The antibody Fv covered a surface of a WYL domain-containing protein made up of two strands, the loop joining them, and neighbouring helical patches. All structures and outcomes described here came from computation, not from experiments.

Target sequence: MSCVEPTGDPVHRPEGFDLAESWREIADEVDRRRTPLEIQAICVPHGIGLLRMGLGDRLEVGGSTADGRIEVVIRGYNEHTLAGELAGLIEWLEVTGPPGVRDHLASIGNALVERYG

Starting Fv: VH: EVQLVESGGGLVQPGGSLRLSCAASGFTSSSFIAHWVRQAPGKGLEWVAYIYSSPPLPYYADSVKGRFTISADTSKNTAYLQMNSLRAEDTAVYYCARAPTRADPDGTTKLYWGQGTLVTVSS VL: DIQMTQSPSSLSASVGDRVTITCRASQSVEYGVAWYQQKPGKAPKLLIYSDSRLQSGVPSRFSGSRSGTDFTLTISSLQPEDFATYYCQQIGENSYTFGQGTKVEIK

Modelled complex:
């Protein structure tokens, strides 16, 4: 994706160019490249709003599960940082895969109990 | 093997109260989701409430809000439905349905059902 | 509240028939529709969740589909054990609404 560099000379600016729309497209692509990890989880229905507030566009909401929870896909930077974010959401969220984030969540839980229990 | 046993049903007068219990065994985790679903005689299914057990986050159908309270005791692996201000239209078989919070290794879930307990609200 | 209107209310069919049951939502359904089978005196049994996903252990003759706010359960070749009442259920953030049910009788 090429960027149009502003020149300060409006005579050469293409007609119909929407700088705001182009900037959003670039920012969206940067965000996806910075959050390449995808994990699967299931969320109680009333927790979806809380997840959206915390995760924004990194949250993809799917359909229901057999027990009435909601499937979600969550993007993150890596397993360590994502597990840190998800630890605050554990009351609404069950991570179903892949196992690396689940292992990091378990490690956070053990450390919290040791330090504050 | 997972087993659910509902109890607490019976005959009660309008305006009375009953407490239903849904005790589970065979789950590997104390954290669960529980639903109550009822079925009036000869009628269809009606969802009543669910609760996420820890922390307890309850949700109710409009028909029972303010009269029924769902709760959970994770130490006893039991969900409850406290039913107050009972009306004739609350007469039904009440089913408990539960799932562990933790999904199966393949990411799937399963909802387990009890046998139901009959509540009759009659003068 | 989302209402789920199920049709037909009852039907009779022969073993081997293709059976179709329809459920119409009064407005857009947030997280999909589940289908349940219930035999007399028994708890409901989940067949299909999320419109079209087959629950583990359910025979492949059962299938679900969606078109807009219309949801369909299909039994491709009815078997004697399929005599039962069938319910759709919408899954939403604040409600789990069932349809009125469809009784399937085997001729």
């Amino acid at each position: 994706m090429s960027c149009v560099e502003p020149t300060g000379d409006p005579v050469h600016r293409p007609e119909g160019f929407d700088l705001a729309e182009s900037w959003r497209e670039i920012a969206d692509e940067v965000d996806r490249r910075r959050t390449p990890l995808e994990i699967q989880a299931i969320c109680v229905p009333h927790g979806i709003g809380l997840l959206r507030m915390g995760l924004g566009d990194r949250l993809e909401v799917g359909g229901s599960t057999a027990d009435g929870r909601i499937e979600v896909v969550i993007r993150g930077y890596n397993e360590h940082t994502l597990a840190g974010e998800l630890a605050g959401l554990i009351e609404w969220l069950e991570v179903t895969g892949p196992p690396g984030v689940r292992d990091h969540l378990a490690s956070i839980g053990n450390a919290l109990v040791e330090r504050y229990g | 093997e997972v087993q659910l046993v509902e109890s607490g049903g019976g005959l009660v007068q309008p305006g009375g109260s009953l407490r239903l219990s849904c005790a589970a065994s065979g789950f590997t985790s104390s954290s669960f989701i529980a639903h109550w679903v009822r079925q009036a005689p000869g009628k269809g299914l009606e969802w009543v409430a669910y609760i996420y057990s820890s922390p307890p986050l309850p949700y109710y159908a409009d028909s029972v809000k303010g009269r029924f309270t769902i709760s959970a005791d994770t130490s006893k692996n039991t969900a409850y439905l406290q039913m107050n201000s009972l009306r004739a239209e609350d007469t039904a078989v009440y089913y408990c349905a539960r799932a562990p919070t933790r999904a199966d290794p393949d990411g799937t879930t399963k909802l387990y059902w009890g046998q139901g307990t009959l509540v009759t609200v009659s003068s | 509240d989302i209402q789920m209107t199920q049709s037909p209310s009852s039907l009779s069919a022969s073993v081997g028939d293709r059976v179709t049951i329809t459920c119409r939502a009064s407005q857009s359904v947030e997280y999909g529709v589940a289908w349940y089978q219930q035999k007399p005196g028994k708890a409901p049994k989940l067949l299909i969740y999320s419109d079209s996903r087959l629950q583990s252990g359910v025979p492949s003759r059962f299938s679900g589909s969606r078109s807009g706010t219309d949801f369909t359960l299909t039994i491709s070749s009815l078997q004697p054990e399929d005599f039962a009442t069938y319910y759709c259920q919408q899954i939403g953030e604040n409600s789990y609404t069932f349809g009125q049910g469809t009784k399937v009788e085997i001729k």

Numbering runs sequentially along each chain rather than by an antibody scheme. Binder residues carry VH or VL, and unprefixed residues belong to the target.

At the start, both chains gripped the loop from Ala66 to Gly68. VH also reached Arg69 and the helical patches around His46 and Glu91, while VL lay against Ser64 and Ile70. Each round modified the baseline, meaning the best design up to then.

## Round 1: VH 103, VL 91

VH p.Ala103His replaced an alanine that grazed Ile42, Glu94 and Thr96, and VL p.Ile91Gln an isoleucine resting on Ser64. Predicted binding was reduced, and both were dropped. The histidine lay against Thr96 and the glutamine hydrogen-bonded to Ser64. These contacts may not have repaid the cost of taking polar groups out of water.

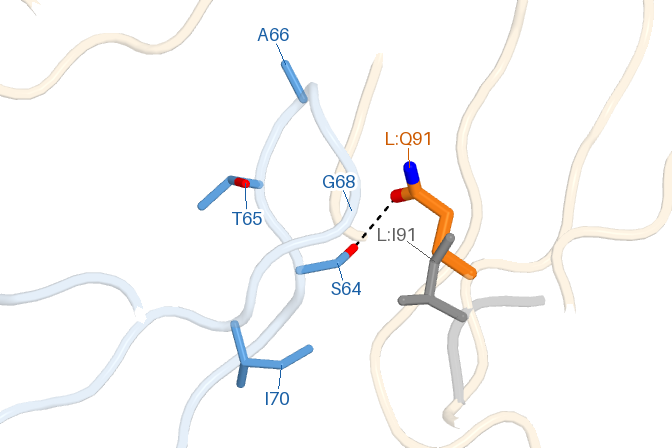
VL p.Ile91Gln near Ser64 and Gly68, with the old side chain gray, the new one orange and target residues blue. These views use one predicted model apiece and draw its polar contacts as dashes; only those that persist from model to model count as bonds in the text.

## Round 2: VH 107, VL 31

VH p.Gly107Ser came with VL p.Tyr31Leu. The glycine had brushed Thr96, while the tyrosine covered Val61 and Ile70 and bonded to Ser64 through its backbone. Predicted binding was essentially unchanged, so the baseline stayed. The serine found no lasting partner. Leucine retained Ile70 and a backbone bond to Ser64, perhaps enough to stand in for the ring.

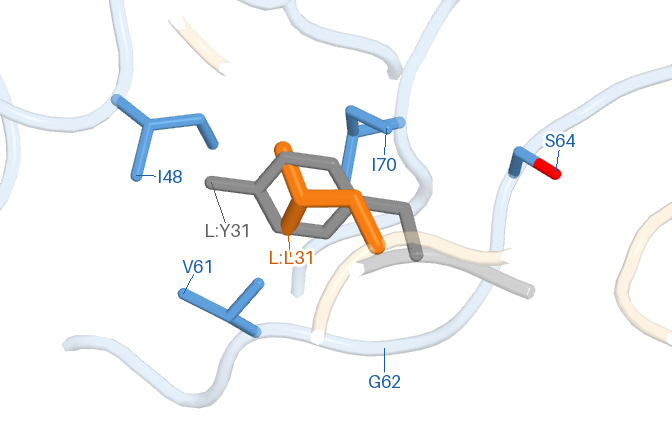
VL p.Tyr31Leu beside Val61, Ser64 and Ile70.

## Round 3: VH 52

The lone change, VH p.Tyr52Lys, removed a ring lying against Val44 and Glu91. Predicted affinity rose, and this became the baseline. Lysine kept the Val44 contact and hydrogen-bonded to the Glu91 backbone. The site probably suited a flexible hydrocarbon stem tipped with an amine that could reach a carbonyl.

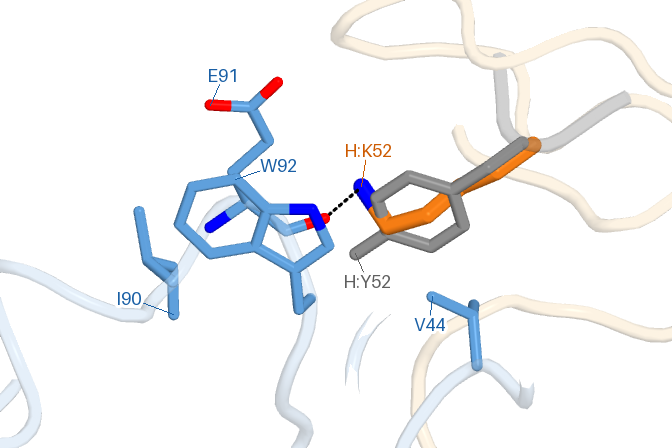
VH p.Tyr52Lys among Val44, Ile90, Glu91 and Trp92.

## Round 4: VH 33, VL 49 and 92

This round combined VH p.Ile33Phe, VL p.Tyr49Asp and VL p.Gly92Leu. The isoleucine had touched Arg69, the tyrosine Thr65 and Ala66, and the glycine, faintly, Pro45. The trio underperformed in silico and was discarded.

Phenylalanine added Val44, aspartate bonded to the Ala66 backbone, and leucine made no steady contact. VH Thr109 lost its hold on Asp67, so a disturbed grip on the loop may have been responsible.

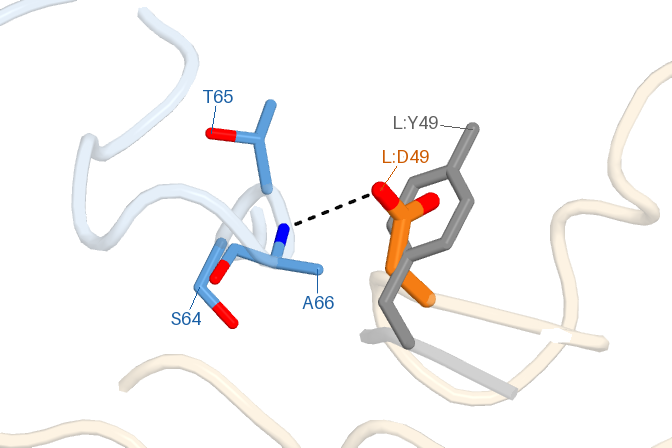
VL p.Tyr49Asp next to Ser64, Thr65 and Ala66.

## Round 5: VH 33, 59 and 109

VH received p.Ile33Pro, p.Tyr59Trp and p.Thr109Ser. The isoleucine had leaned on Arg69, the tyrosine had hydrogen-bonded to His46, and the threonine to the Ala66 and Asp67 backbones. Predicted binding was far weaker, and none was kept.

Proline left Arg69, tryptophan met His46 without a hydrogen bond, and serine bonded only to Asp67. VH His35 and VL Tyr96 also lost their bonds to the loop backbone, suggesting a broadly loosened fit that could not be pinned on one change.

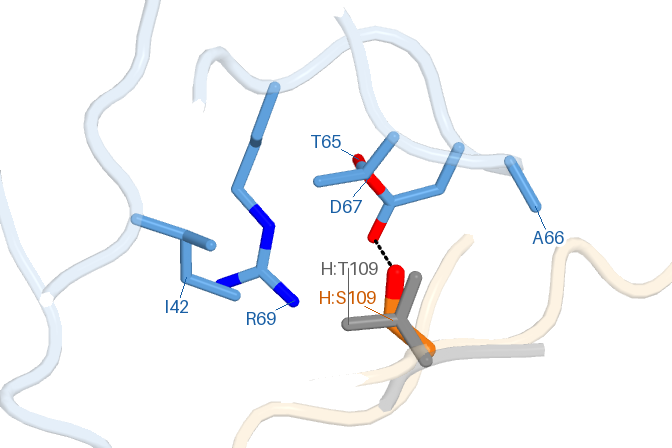
VH p.Thr109Ser by Ala66, Asp67 and Arg69.

## Round 6: VH 33

VH p.Ile33Leu altered only the side chain resting on Arg69. It was predicted to be harmless but brought no clear gain and was not adopted. Leucine made the same contact, as seemed reasonable for an equally large hydrophobic residue.

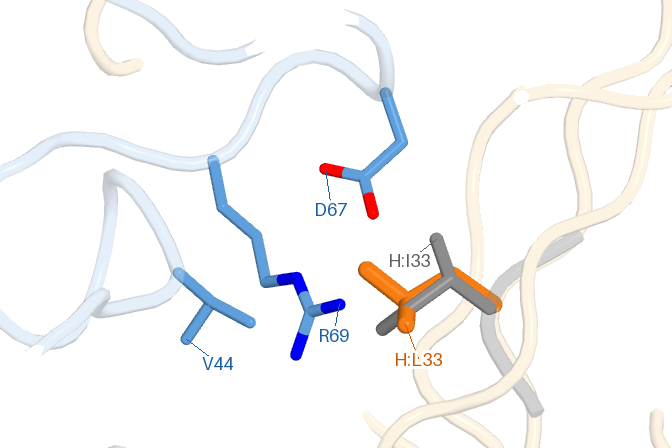
VH p.Ile33Leu with Val44, Asp67 and Arg69.

## Round 7: VH 53 and 56, VL 92

VH p.Ser53Thr and VH p.Pro56Ser changed residues without stable target contacts, and VL p.Gly92Leu one that skimmed Pro45. Predicted binding was improved, and all three entered the baseline.

None gained a contact, so the new side chains offered no direct explanation. Nearby, VH Tyr50 settled against Pro45 and His46, and VH Lys52 bonded to the Ile90 backbone, possibly reflecting a reshaped CDR-H2.

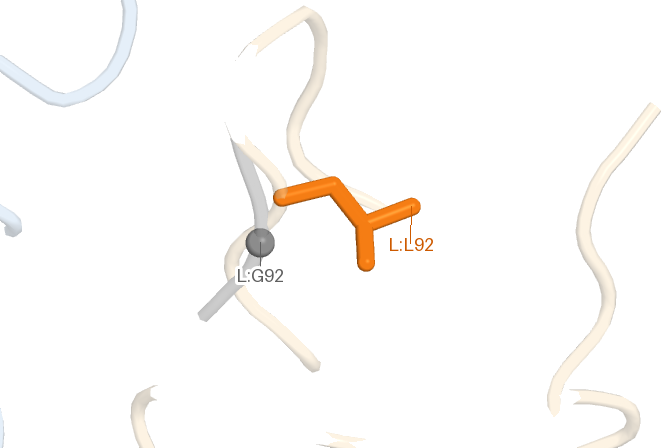
VL p.Gly92Leu, with no target residue near enough to draw.

## Round 8: VH 50, 52 and 101

The VH changes were p.Tyr50His, p.Lys52Arg and p.Thr101Phe. The tyrosine had spanned Val44 to His46, the lysine had engaged Val44, Ile90 and Glu91, and the threonine's backbone had bonded to Arg69. Predicted affinity fell, leaving the baseline in place.

Histidine held no steady contact, and the other two only grazed the target. Histidine was plausibly too short and arginine's tip too broad, though the effects were not separated.

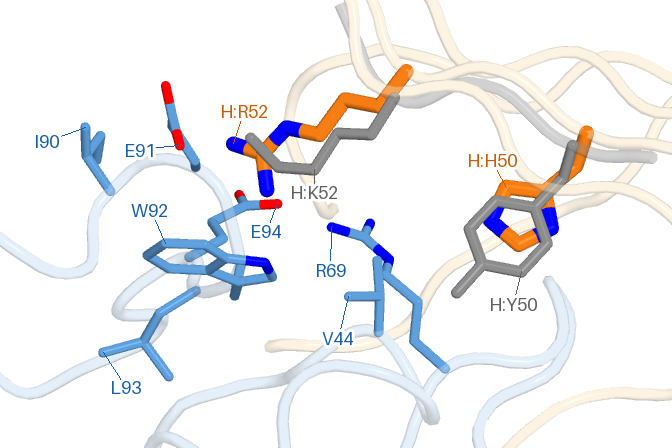
VH p.Lys52Arg and VH p.Tyr50His near Val44, Glu91 and Trp92.

## Round 9: VL 31, 49 and 95

VL took p.Tyr31His, at a ring covering Ile48, Val61 and Ile70; p.Tyr49Arg, at a ring against Thr65 and Ala66; and p.Ser95Ala, on the fringe of His46. The variant performed about like the baseline in silico and was set aside.

Histidine kept Ile70 and bonded to the Gly62 backbone, while alanine stayed peripheral. Arginine bonded to the Ser64 backbone and formed a salt bridge with Glu71. These polar gains may have offset the lost aromatic packing.

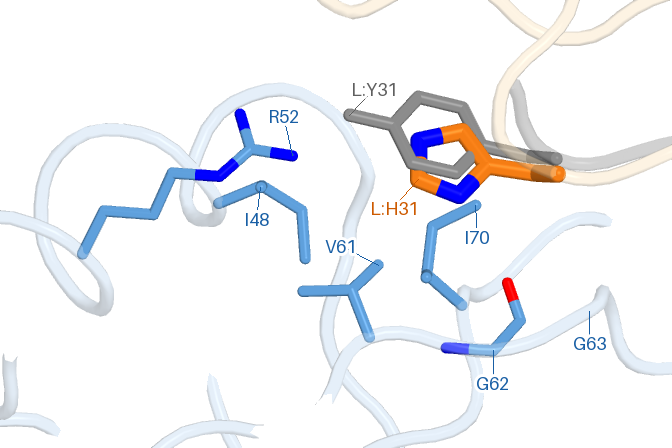
VL p.Tyr31His facing Ile48, Val61, Gly62 and Ile70.

## Round 10: VH 59, VL 31

VH p.Tyr59Ile removed a tyrosine that touched His46 and hydrogen-bonded to Trp92. VL p.Tyr31Val removed the one over Ile48, Val61 and Ile70. The pair was predicted to be harmful and was dropped.

Isoleucine retained only His46, and valine only Ile70. Unlike leucine or histidine at VL 31, valine left the position without a hydrogen bond to the strand. That may have contributed, along with contacts lost by VH His35 and VH Tyr50.

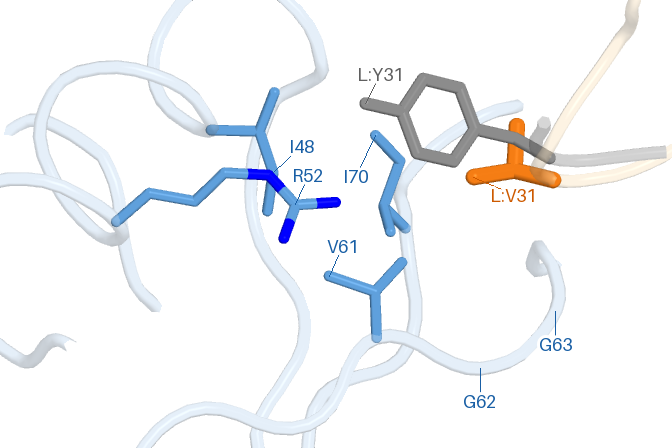
VL p.Tyr31Val alongside Ile48, Val61 and Ile70.

## Round 11: VL 96

VL p.Tyr96Phe deleted a hydroxyl that had bonded to the Gly68 backbone. Predicted affinity held roughly level, and the baseline kept tyrosine. Phenylalanine sat against Pro45 and Gly68, suggesting that ring packing could suffice here.

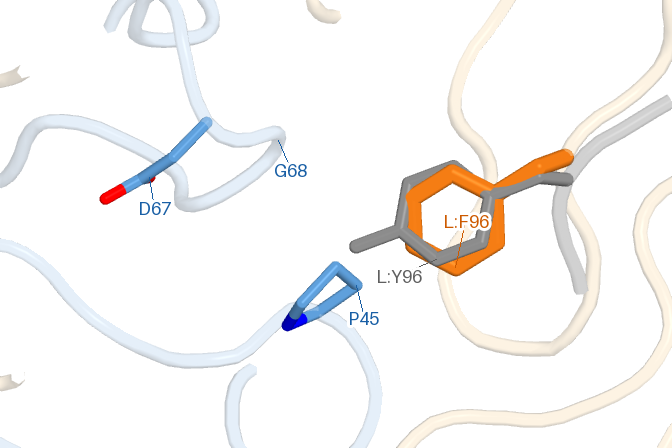
VL p.Tyr96Phe near Pro45, Asp67 and Gly68.

## Round 12: VH 102

VH p.Arg102Lys replaced an arginine lying close to the target's own Arg102. With predicted binding about the same, it was not carried forward. Lysine left a positive charge in that spot, so any repulsion presumably persisted.

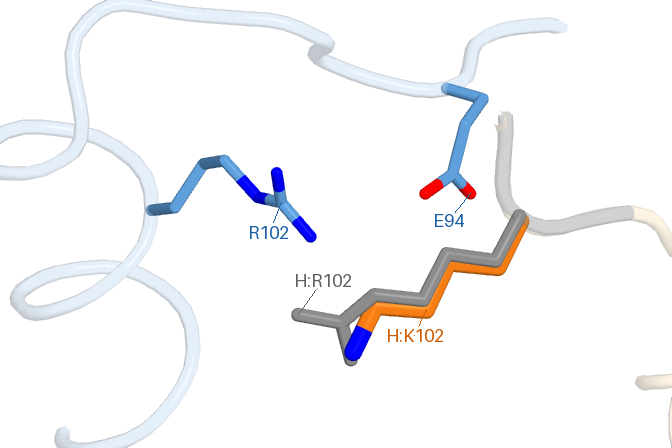
VH p.Arg102Lys opposite the target's Glu94 and Arg102.

## Round 13: VH 52, 55 and 101

VH p.Lys52Asn, VH p.Pro55Tyr and VH p.Thr101Tyr came together. The lysine had contacted Val44, Ile90 and Glu91, the proline Glu91, and the threonine's backbone Arg69. Predicted affinity fell sharply, and the set was rejected.

VH Tyr55 lay on Ile90 and Glu91, but the other two hardly reached the target, and VH His35 and VH Tyr50 lost hydrogen bonds. Asparagine probably lacked lysine's reach. As in round 8, however, an aromatic residue at VH 101 accompanied loss of the Arg69 bond and could have shared the blame.

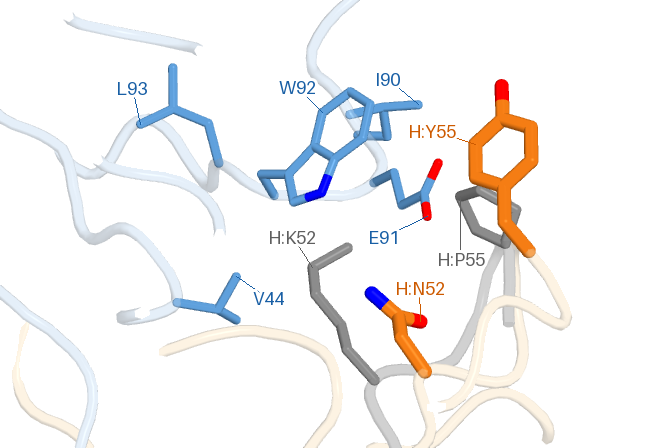
VH p.Lys52Asn and VH p.Pro55Tyr around Val44, Ile90 and Glu91.

## Round 14: VH 33 and 34

VH p.Ile33Leu, at the Arg69 contact, was paired with VH p.Ala34Val, at a position with no regular target partner. Together they outperformed the baseline in silico and were kept.

Leucine now touched Asp67 as well as Arg69, and VH Thr109 added Thr65. Since leucine alone had been neutral on an earlier baseline, the valine, itself still off the interface, may have repositioned it. The round 7 changes could also have helped.

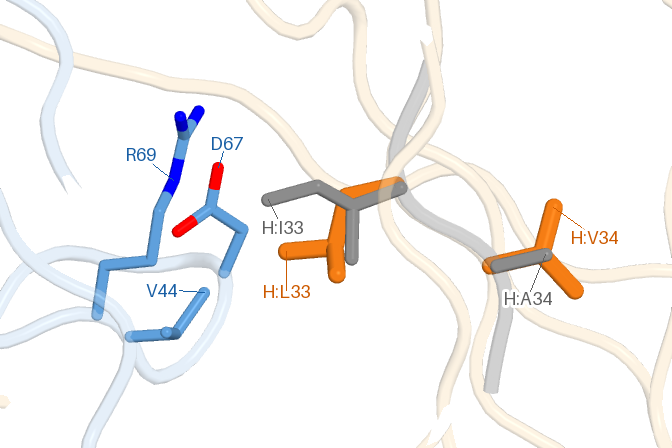
VH p.Ile33Leu and VH p.Ala34Val with Val44, Asp67 and Arg69.

## The resulting design

The round 14 design was the best overall, with far stronger predicted binding than the start. It carried p.Ile33Leu, p.Ala34Val, p.Tyr52Lys, p.Ser53Thr and p.Pro56Ser in VH, and p.Gly92Leu in VL.

Final Fv: VH: EVQLVESGGGLVQPGGSLRLSCAASGFTSSSFLVHWVRQAPGKGLEWVAYIKTSPSLPYYADSVKGRFTISADTSKNTAYLQMNSLRAEDTAVYYCARAPTRADPDGTTKLYWGQGTLVTVSS VL: DIQMTQSPSSLSASVGDRVTITCRASQSVEYGVAWYQQKPGKAPKLLIYSDSRLQSGVPSRFSGSRSGTDFTLTISSLQPEDFATYYCQQILENSYTFGQGTKVEIK

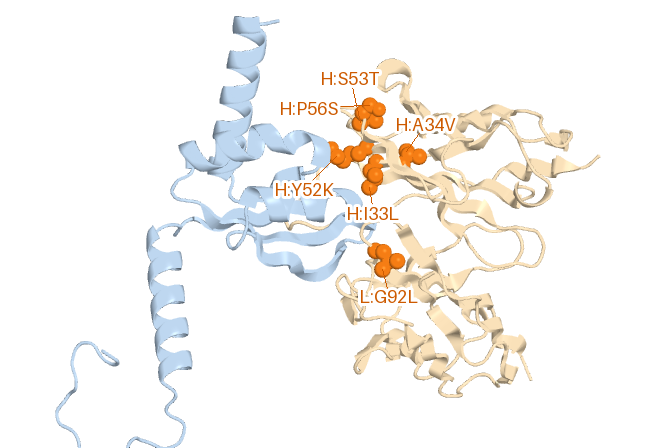
The final complex, with the target pale blue, the binder pale orange and side chains differing from the start as orange spheres.

At the target's loop and Arg69, the predictions favored hydrogen bonds from VH His35, VH Thr109 and the backbone of VH Pro100 and VH Thr101, supported by an aliphatic residue at VH 33. At the helical patches, they favored tyrosines at VH 50 and 59 and lysine at VH 52, the only change predicted to help in isolation. Changes just outside the interface appeared in both of the other gains.

VL was more permissive. Position VL 96 accepted tyrosine or phenylalanine, and VL 31 tolerated residues that touched Ile70 while hydrogen-bonding to the neighbouring strand.

The predictions disfavored combinations that shortened VH 50, 52 or 109, put proline or phenylalanine at VH 33, placed an aromatic ring at VH 101, or made VL 91 polar, though none of these was tested alone. Above all, they favored preserving the bonds to the Asp67 backbone: every variant that lost one had weaker predicted binding.